Student: The target is ribosomal protein uL24 from Pseudothermotoga lettingae: MRVKKDDLVEVISGKDKGKRGKVLKVLPRENKVVIQGVNIVKRHQRPIPQLREGGIIEREAPIYASKVMLVCPNCDKPTRVGMRFLDDGAKVRFCKKCGEIVDKA

The starting antibody Fv is: VH: QVQLVQSGAEVKKPGASVKVSCKGSGYNFKSSFMHWVRQAPGQRLEWIGEIVPILGKTKYNQKFKGRVTLTVDISASTAYMELSSLRSEDTAVYYCARGILSEDGRMLLDIWGQGTLVTVSS VL: DVVMTQSPLSLPVTPGEPASISCRSSQSLEDSDGNTYLNWYLQKPGQSPQLLIYGASNRFSGVPDRFSGSGSGTDFTLKISRVEAEDVGVYYCMQDLQSPYTFGQGTKVEIK

Predicted complex (target, then binder):
Amino acid sequence: MRVKKDDLVEVISGKDKGKRGKVLKVLPRENKVVIQGVNIVKRHQRPIPQLREGGIIEREAPIYASKVMLVCPNCDKPTRVGMRFLDDGAKVRFCKKCGEIVDKA
Amino acid sequence: QVQLVQSGAEVKKPGASVKVSCKGSGYNFKSSFMHWVRQAPGQRLEWIGEIVPILGKTKYNQKFKGRVTLTVDISASTAYMELSSLRSEDTAVYYCARGILSEDGRMLLDIWGQGTLVTVSS
Amino acid sequence: DVVMTQSPLSLPVTPGEPASISCRSSQSLEDSDGNTYLNWYLQKPGQSPQLLIYGASNRFSGVPDRFSGSGSGTDFTLKISRVEAEDVGVYYCMQDLQSPYTFGQGTKVEIK
């Protein structure tokens, strides 16, 4: 899975197509991601000390990673992500459209 | 538009050091590789090393081990190459070059600076 | 280090004629996935190098289609189908498979 937490992604298929959001969580076993403002569903919340009444709340539900692409911070386009190894065995992710590094410090 | 502008020519004595600057403009400086390549008079191009500005990671040609240091100042969009213990055979034009990656991961040196002549003579 | 050997080192040509430059590496430039790490650069008189071909056969953006690259393993060729006056300069092959990245000796193409 080439996307990471805190990446900006764009939904490329389904009901949320065209929306952009930050990756909140990656679920590698399920090949799913949770994206801020994407795939909002209603959930029943039991009463807990912090939420005395409980009720129905709205939360981002996971979607398949195949439905999103990373948005390159340099060219601002949805892109596939490549990998290049560095000298010490570390690797960088790069934008396959503009060839720039998409990792953060 | 995308440009790399290098510092001016230098004349040095053997044993001295030189620091060449390379200012990038028109692109996201921190997110591309920066390479240094030199060319002695009448000789082939010789790769010196690379730096990944956003990570600060370097890779050096072992030929220059211990004599070359690559650094960056991201806020100034400027890369530096410092070569110490200069010898007459270090007389060359020194180039910086931006590196981007092809879809399949090839290193594309797509934009080059104008070159900086460093002359080492007594 | 990977040694890159070009031939010929000097190539006088007549405008409109084809030109062919050979590059041989001391070891294979293919990785296990079949990707090839051979690039071609042109240095015109008084200028910095410019990228022509990457991955043995892919033209870089803006490079005329009279330039073509081929080859695999250790043997590579750059062809210019019809040489123009602006094509004069020194052509270098370069490998980016392993550090240090290395260049060939150069092939000087000039109008005779």

Every structure and binding outcome here is a computational prediction, not a measurement.

What do H:Ser102Ala and H:Glu103Thr do?

Tutor: Numbering runs sequentially along each chain, with H: for heavy, L: for light and no prefix for the target. H:Ser102 grazes Phe94, while H:Glu103 forms a salt bridge with Arg80 and rests against Lys96. Predicted affinity falls. Alanine still grazes Phe94 and threonine meets Lys96, but the Arg80 bridge disappears, a likely cost. The bridge from L:Asp96 to Arg84 also goes. The starting design remains the incumbent, our best so far.

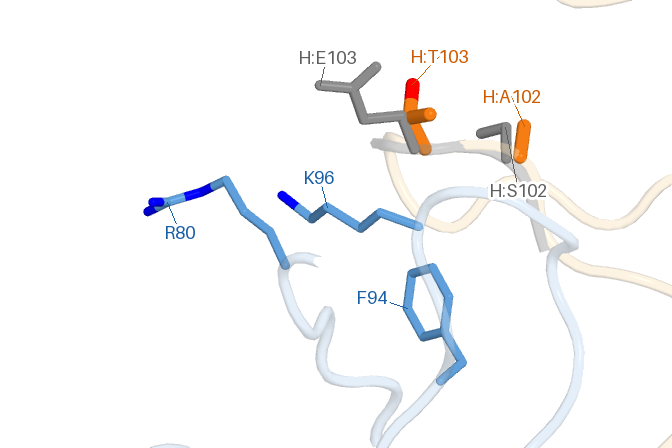
H:Glu103Thr and H:Ser102Ala, with old side chains gray, new ones orange, and target Arg80, Phe94 and Lys96 blue. The close-ups each come from a single predicted structure, whose polar contacts are dashed; the discussion ignores those that don't recur across predictions.

Student: What about H:Asn28Gln with H:Gly105Ser?

Tutor: H:Asn28 skims Asn74 and Glu100, and the H:Gly105 backbone hydrogen-bonds to Arg84. Predicted affinity holds about level, so the incumbent stays. Glutamine meets Asn74 and bonds to the Pro73 backbone; serine keeps the Arg84 bond and adds Phe94. The L:Asp96 bridge is lost, and the extra contacts bring no net gain.

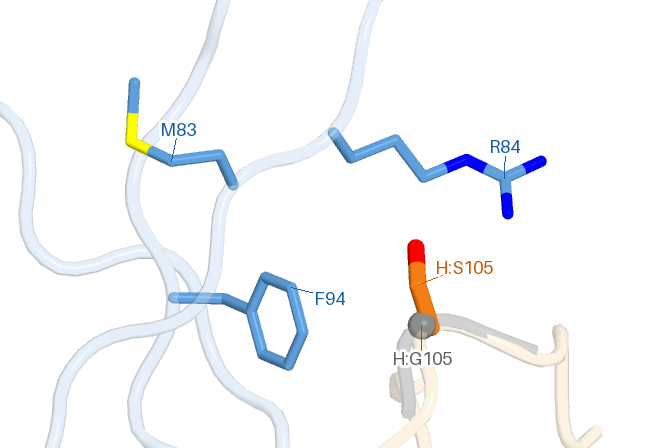
H:Gly105Ser beside target Met83, Arg84 and Phe94.

Student: And H:Ser31Ala?

Tutor: H:Ser31 shares a backbone hydrogen bond with Ile101. Predicted binding is essentially unchanged, and the swap is left behind. Alanine makes the same bond, which needs no side-chain hydroxyl.

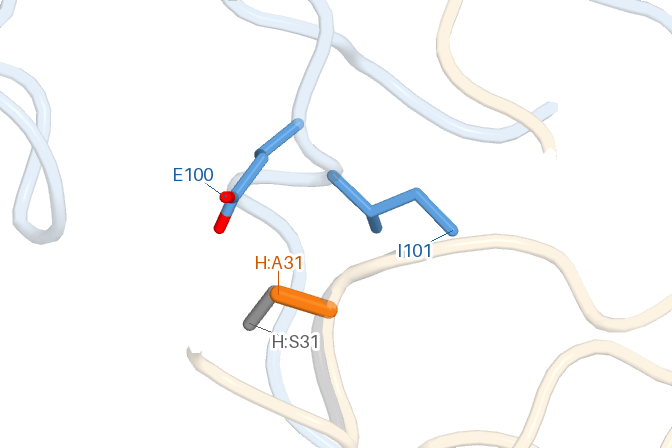
H:Ser31Ala beside target Glu100 and Ile101.

Student: How do H:Phe33Tyr and H:Lys57Val fare?

Tutor: H:Phe33 lies against Leu86 and Ile101; H:Lys57 touches Leu86 and pairs with Asp88. The swaps are predicted to diminish binding. Tyrosine keeps Ile101 but trades Leu86 for packing and a hydrogen bond with Arg84. Valine keeps Leu86 but offers Asp88 no polar partner. Either change could be responsible.

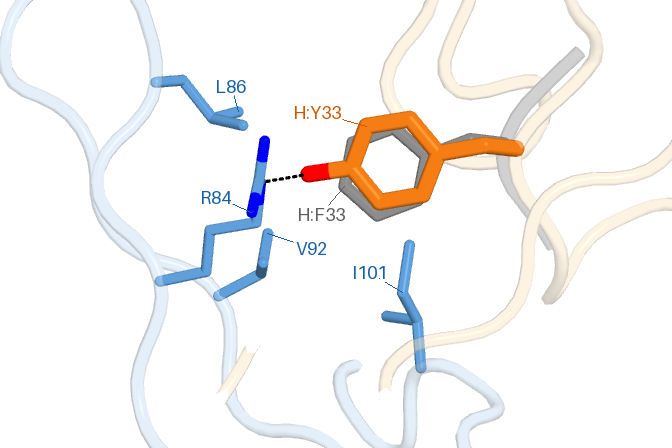
H:Phe33Tyr among target Arg84, Leu86, Val92 and Ile101.

Student: What happens with H:Val52Leu and H:Ser102Leu?

Tutor: H:Val52 lightly touches Leu86 and Ile101, as H:Ser102 does Phe94. Predicted affinity falls sharply. No reliable bound arrangement emerges, so crowding by the larger side chains is only a guess.

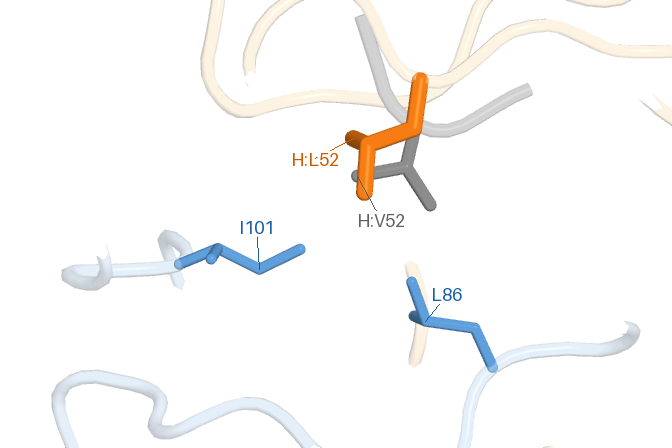
H:Val52Leu near target Leu86 and Ile101.

Student: And H:Ile54Phe with H:Leu101Arg?

Tutor: H:Ile54 contacts Lys104 and Ala105. H:Leu101 sits against Arg84 and Phe94 and bonds to Gly99, backbone to backbone. This pair is predicted to diminish binding greatly, and its placement is uncertain. The ring may be too bulky, or the new arginine may repel Arg84.

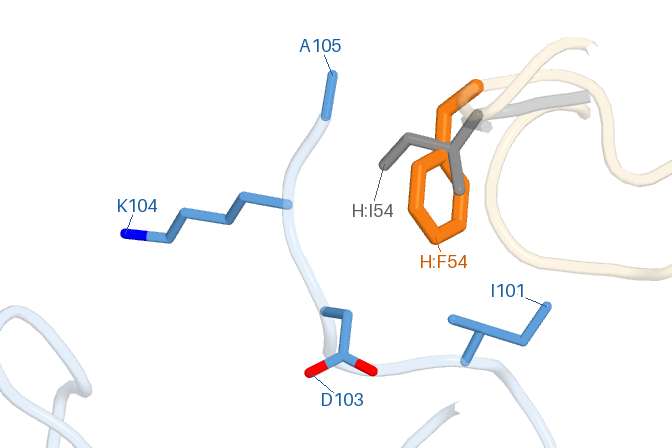
H:Ile54Phe laid onto the incumbent's pose, near target Ile101, Asp103, Lys104 and Ala105.

Student: What about H:Ile54Leu?

Tutor: This replaces the same isoleucine beside Lys104 and Ala105. Predicted affinity rises, making this the incumbent. Leucine contacts Asp103 and Ala105, and H:Val52 settles against Leu86. Moving the side chain's branch outward may suit the target's tail better. Arg84 loses its contacts with H:Met107 and L:Asp96, so both look dispensable.

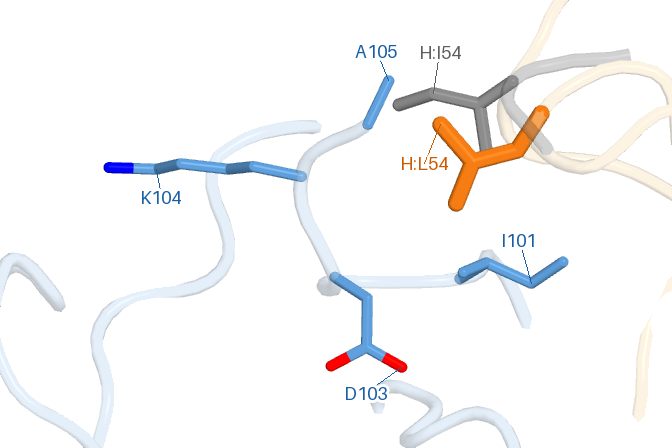
H:Ile54Leu near target Ile101, Asp103, Lys104 and Ala105.

Student: What do H:Ser31Asn and H:Ile100Val do on that background?

Tutor: H:Ser31 has its backbone bond to Ile101, and H:Ile100 covers Gly99. Here predicted affinity falls. Both contacts survive and asparagine adds packing against Ile101, but H:Asn28 loses a hydrogen bond to Asn74 and H:Phe33 leaves Leu86. The pair may shift its neighbours, though neither swap is singled out.

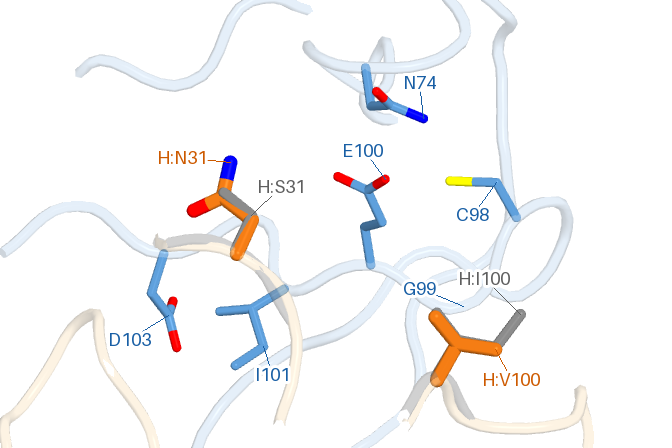
H:Ser31Asn and H:Ile100Val near target Asn74, Gly99, Glu100 and Ile101.

Student: How about H:Lys57Thr with H:Arg106Gln?

Tutor: In the incumbent, H:Lys57 lies along Leu86, Asp88 and Ala90, with a salt bridge to Asp88. H:Arg106 has no lasting target contact. The pair is predicted to boost binding, and both swaps are kept. Threonine touches Leu86 and Asp88 and hydrogen-bonds to the latter, while H:Leu54 gains Lys104. Glutamine stays clear of the target. Threonine has a hydroxyl that the earlier valine lacks, a plausible advantage, although neither is tested alone.

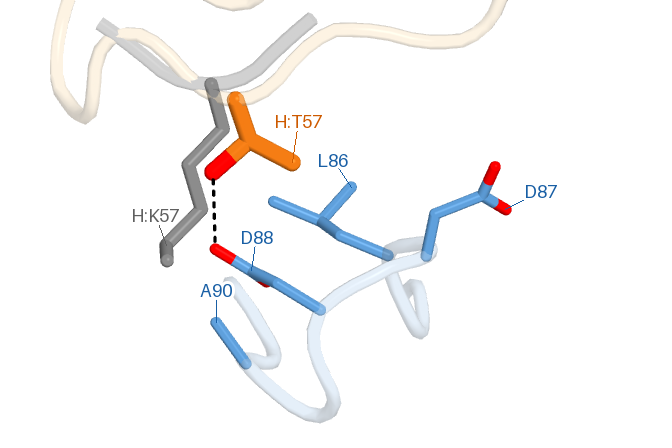
H:Lys57Thr beside target Leu86, Asp87, Asp88 and Ala90.

Student: And H:Lys59Arg?

Tutor: H:Lys59 rests against Asp87 in a salt bridge, close to the like charge of Arg84. Predicted affinity falls steeply. Arginine keeps those relationships, but H:Thr57 loses its hold on Leu86 and Asp88. The broader charged group probably disturbs the neighbouring fit.

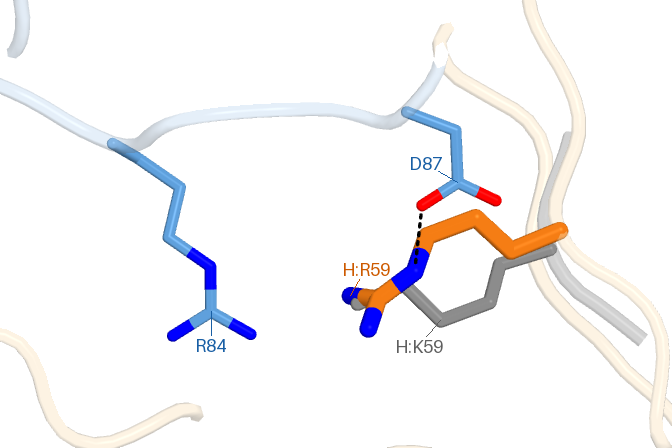
H:Lys59Arg near target Arg84 and Asp87.

Student: What does H:Leu101Ile do?

Tutor: The leucine contacts Arg84, Phe94 and the Gly99 backbone. Predicted affinity hardly moves, so leucine stays. Isoleucine preserves all three, suggesting that either aliphatic shape fits. Elsewhere, H:Met107 regains Arg84 and H:Leu54 loses Lys104.

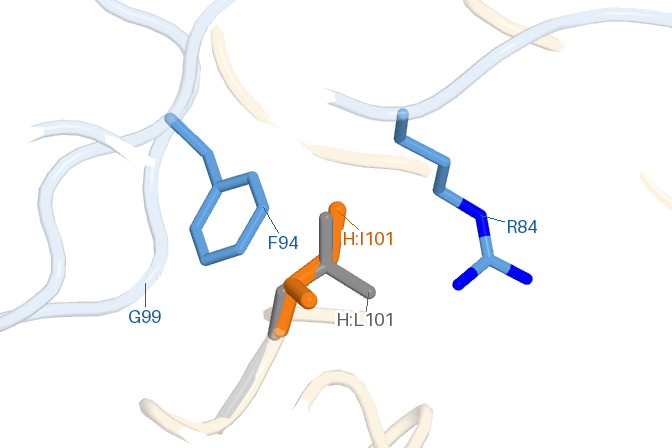
H:Leu101Ile beside target Arg84, Phe94 and Gly99.

Student: And H:Phe33Val?

Tutor: The ring spans Leu86 and Ile101. This swap is predicted to diminish binding severely, leaving no trustworthy pose. Valine is hydrophobic too, but is probably too short to cover that patch.

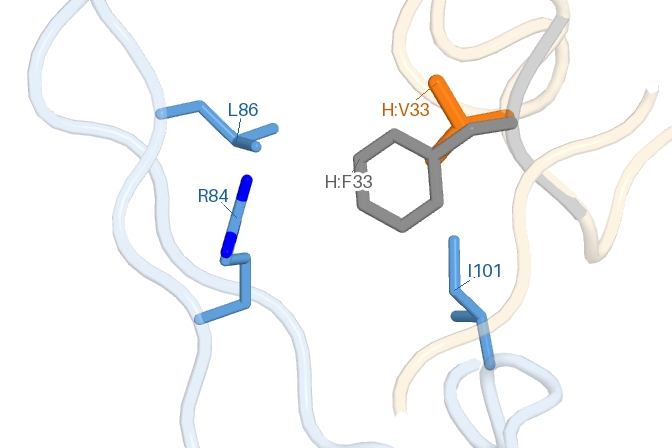
H:Phe33Val laid onto the incumbent's pose, near target Arg84, Leu86 and Ile101.

Student: What about H:Asn28Thr?

Tutor: H:Asn28 hydrogen-bonds to Asn74 in the incumbent. Predicted binding stays much the same, and asparagine is retained. Threonine only brushes Asn74 and Glu100, so that bond seems to contribute little.

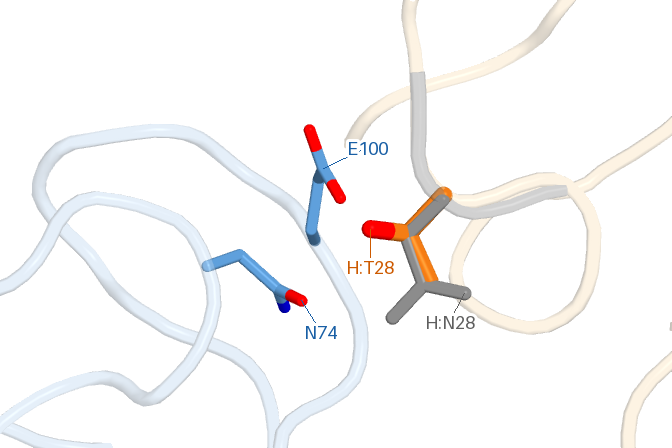
H:Asn28Thr near target Asn74 and Glu100.

Student: How do H:Ser31Trp and L:Tyr101Glu fare?

Tutor: H:Ser31 bonds to the Ile101 backbone, and L:Tyr101 hydrogen-bonds to Arg84. Predicted affinity falls a long way, and the complex is too uncertain to read contacts from. Tryptophan may not fit, or glutamate, despite its attractive charge, may not reach Arg84 as tyrosine does.

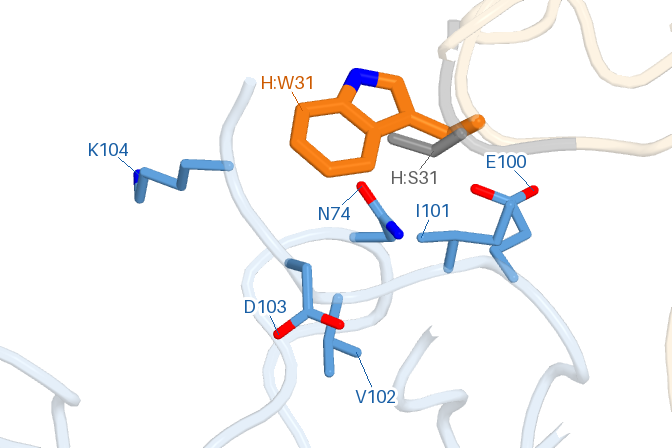
H:Ser31Trp near target Asn74, Glu100, Ile101 and Asp103.

Student: What happens with H:Lys30Thr and H:Asp110Asn?

Tutor: Neither original residue contacts the target consistently. Predicted affinity rises, and both swaps join the incumbent. Threonine just brushes Ile101, and asparagine makes no steady contact. H:Ser31 now lies against Glu100 and hydrogen-bonds to it, while H:Phe33 loses Leu86. The swapped residues' own contacts don't explain the gain; an indirect adjustment of the loops might.

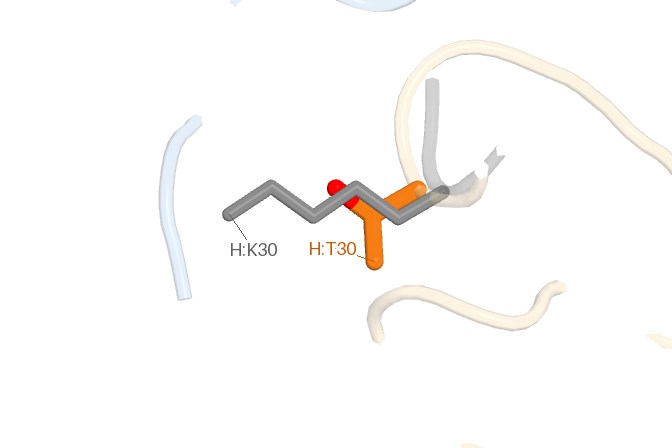
H:Lys30Thr, with no target residue close enough to draw.

Student: And H:Arg98Asn with H:Leu101Tyr?

Tutor: H:Arg98 forms a salt bridge with Glu100, and H:Leu101 meets Arg84, Phe94 and Gly99. The pair is predicted to diminish binding markedly. Asparagine loses the bridge. Tyrosine keeps leucine's contacts and hydrogen-bonds to Arg84, which gains a bridge to H:Glu50 but loses its bonds to H:Gly105 and L:Tyr101. The missing Glu100 bridge or the reshuffle around Arg84 could explain the drop.

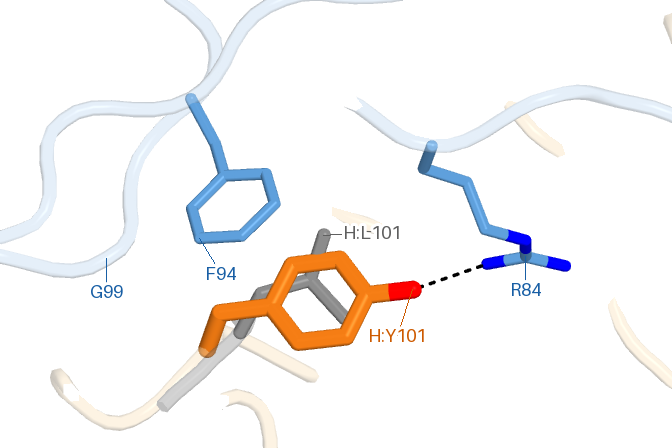
H:Leu101Tyr beside target Arg84, Phe94 and Gly99.

Student: What about H:Lys59His with H:Ser102Trp?

Tutor: H:Lys59 touches Asp87 near Arg84, and H:Ser102 grazes Phe94. In this trial predicted affinity falls sharply. Histidine hydrogen-bonds to Asp87 and tryptophan reaches Lys97 and Cys98, but H:Glu103 loses Arg80 and Lys96. The large ring may displace that loop, though histidine could share the blame.

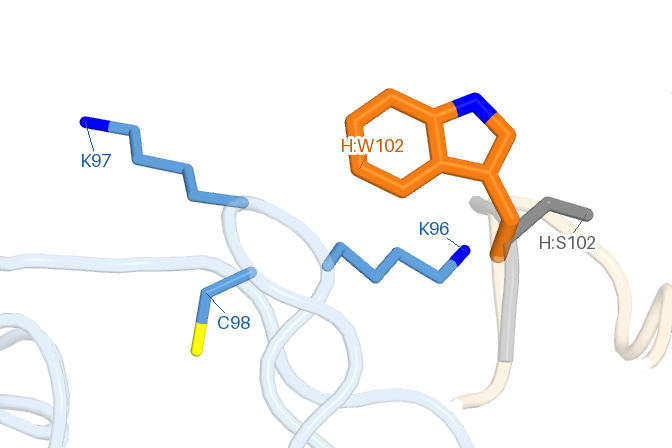
H:Ser102Trp near target Lys96, Lys97 and Cys98.

Student: Which design comes out best overall?

Tutor: The one carrying H:Lys30Thr, H:Ile54Leu, H:Lys57Thr, H:Arg106Gln and H:Asp110Asn. Its predicted binding is far better than the starting design's, and its interface is confidently modelled.

Its sequence is: VH: QVQLVQSGAEVKKPGASVKVSCKGSGYNFTSSFMHWVRQAPGQRLEWIGEIVPLLGTTKYNQKFKGRVTLTVDISASTAYMELSSLRSEDTAVYYCARGILSEDGQMLLNIWGQGTLVTVSS VL: DVVMTQSPLSLPVTPGEPASISCRSSQSLEDSDGNTYLNWYLQKPGQSPQLLIYGASNRFSGVPDRFSGSGSGTDFTLKISRVEAEDVGVYYCMQDLQSPYTFGQGTKVEIK

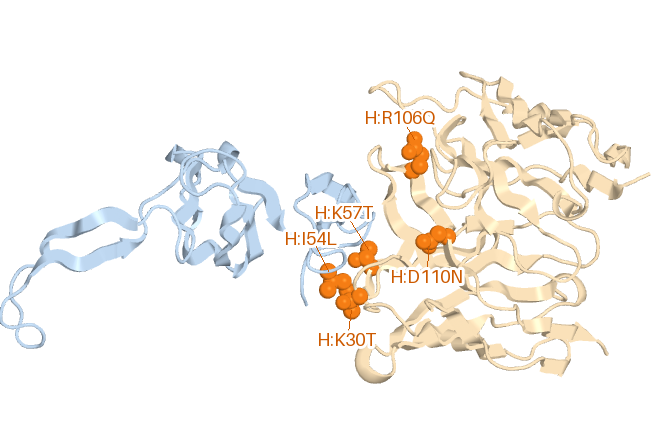
The final complex, with the target pale blue, the binder pale orange and the changed side chains as orange spheres.

Student: So what does this target want from a binder?

Tutor: The predictions favor hydrophobic cover over Leu86, Phe94, Ile101 and the stem of Arg84. That means phenylalanine at H:33, leucine or isoleucine at H:101, and probably a compact valine at H:52. Against the target's tail, they prefer leucine at H:54.

Around that centre, they favor polar partners: H:Thr57 for Asp88, H:Lys59 for Asp87, H:Arg98 and H:Ser31 for Glu100, and H:Glu103 for Arg80. The best design also keeps the backbone bonds to Gly99 and Ile101, and the bonds from H:Gly105 and L:Tyr101 to Arg84.

Single swaps argue against valine at H:33 and arginine at H:59. Paired swaps warn, less firmly, against bulk at H:31, H:54 or H:102, positive charge at H:101, and breaking the bridges to Arg80 or Glu100. An added contact does not reliably raise predicted affinity, so check what its neighbours lose.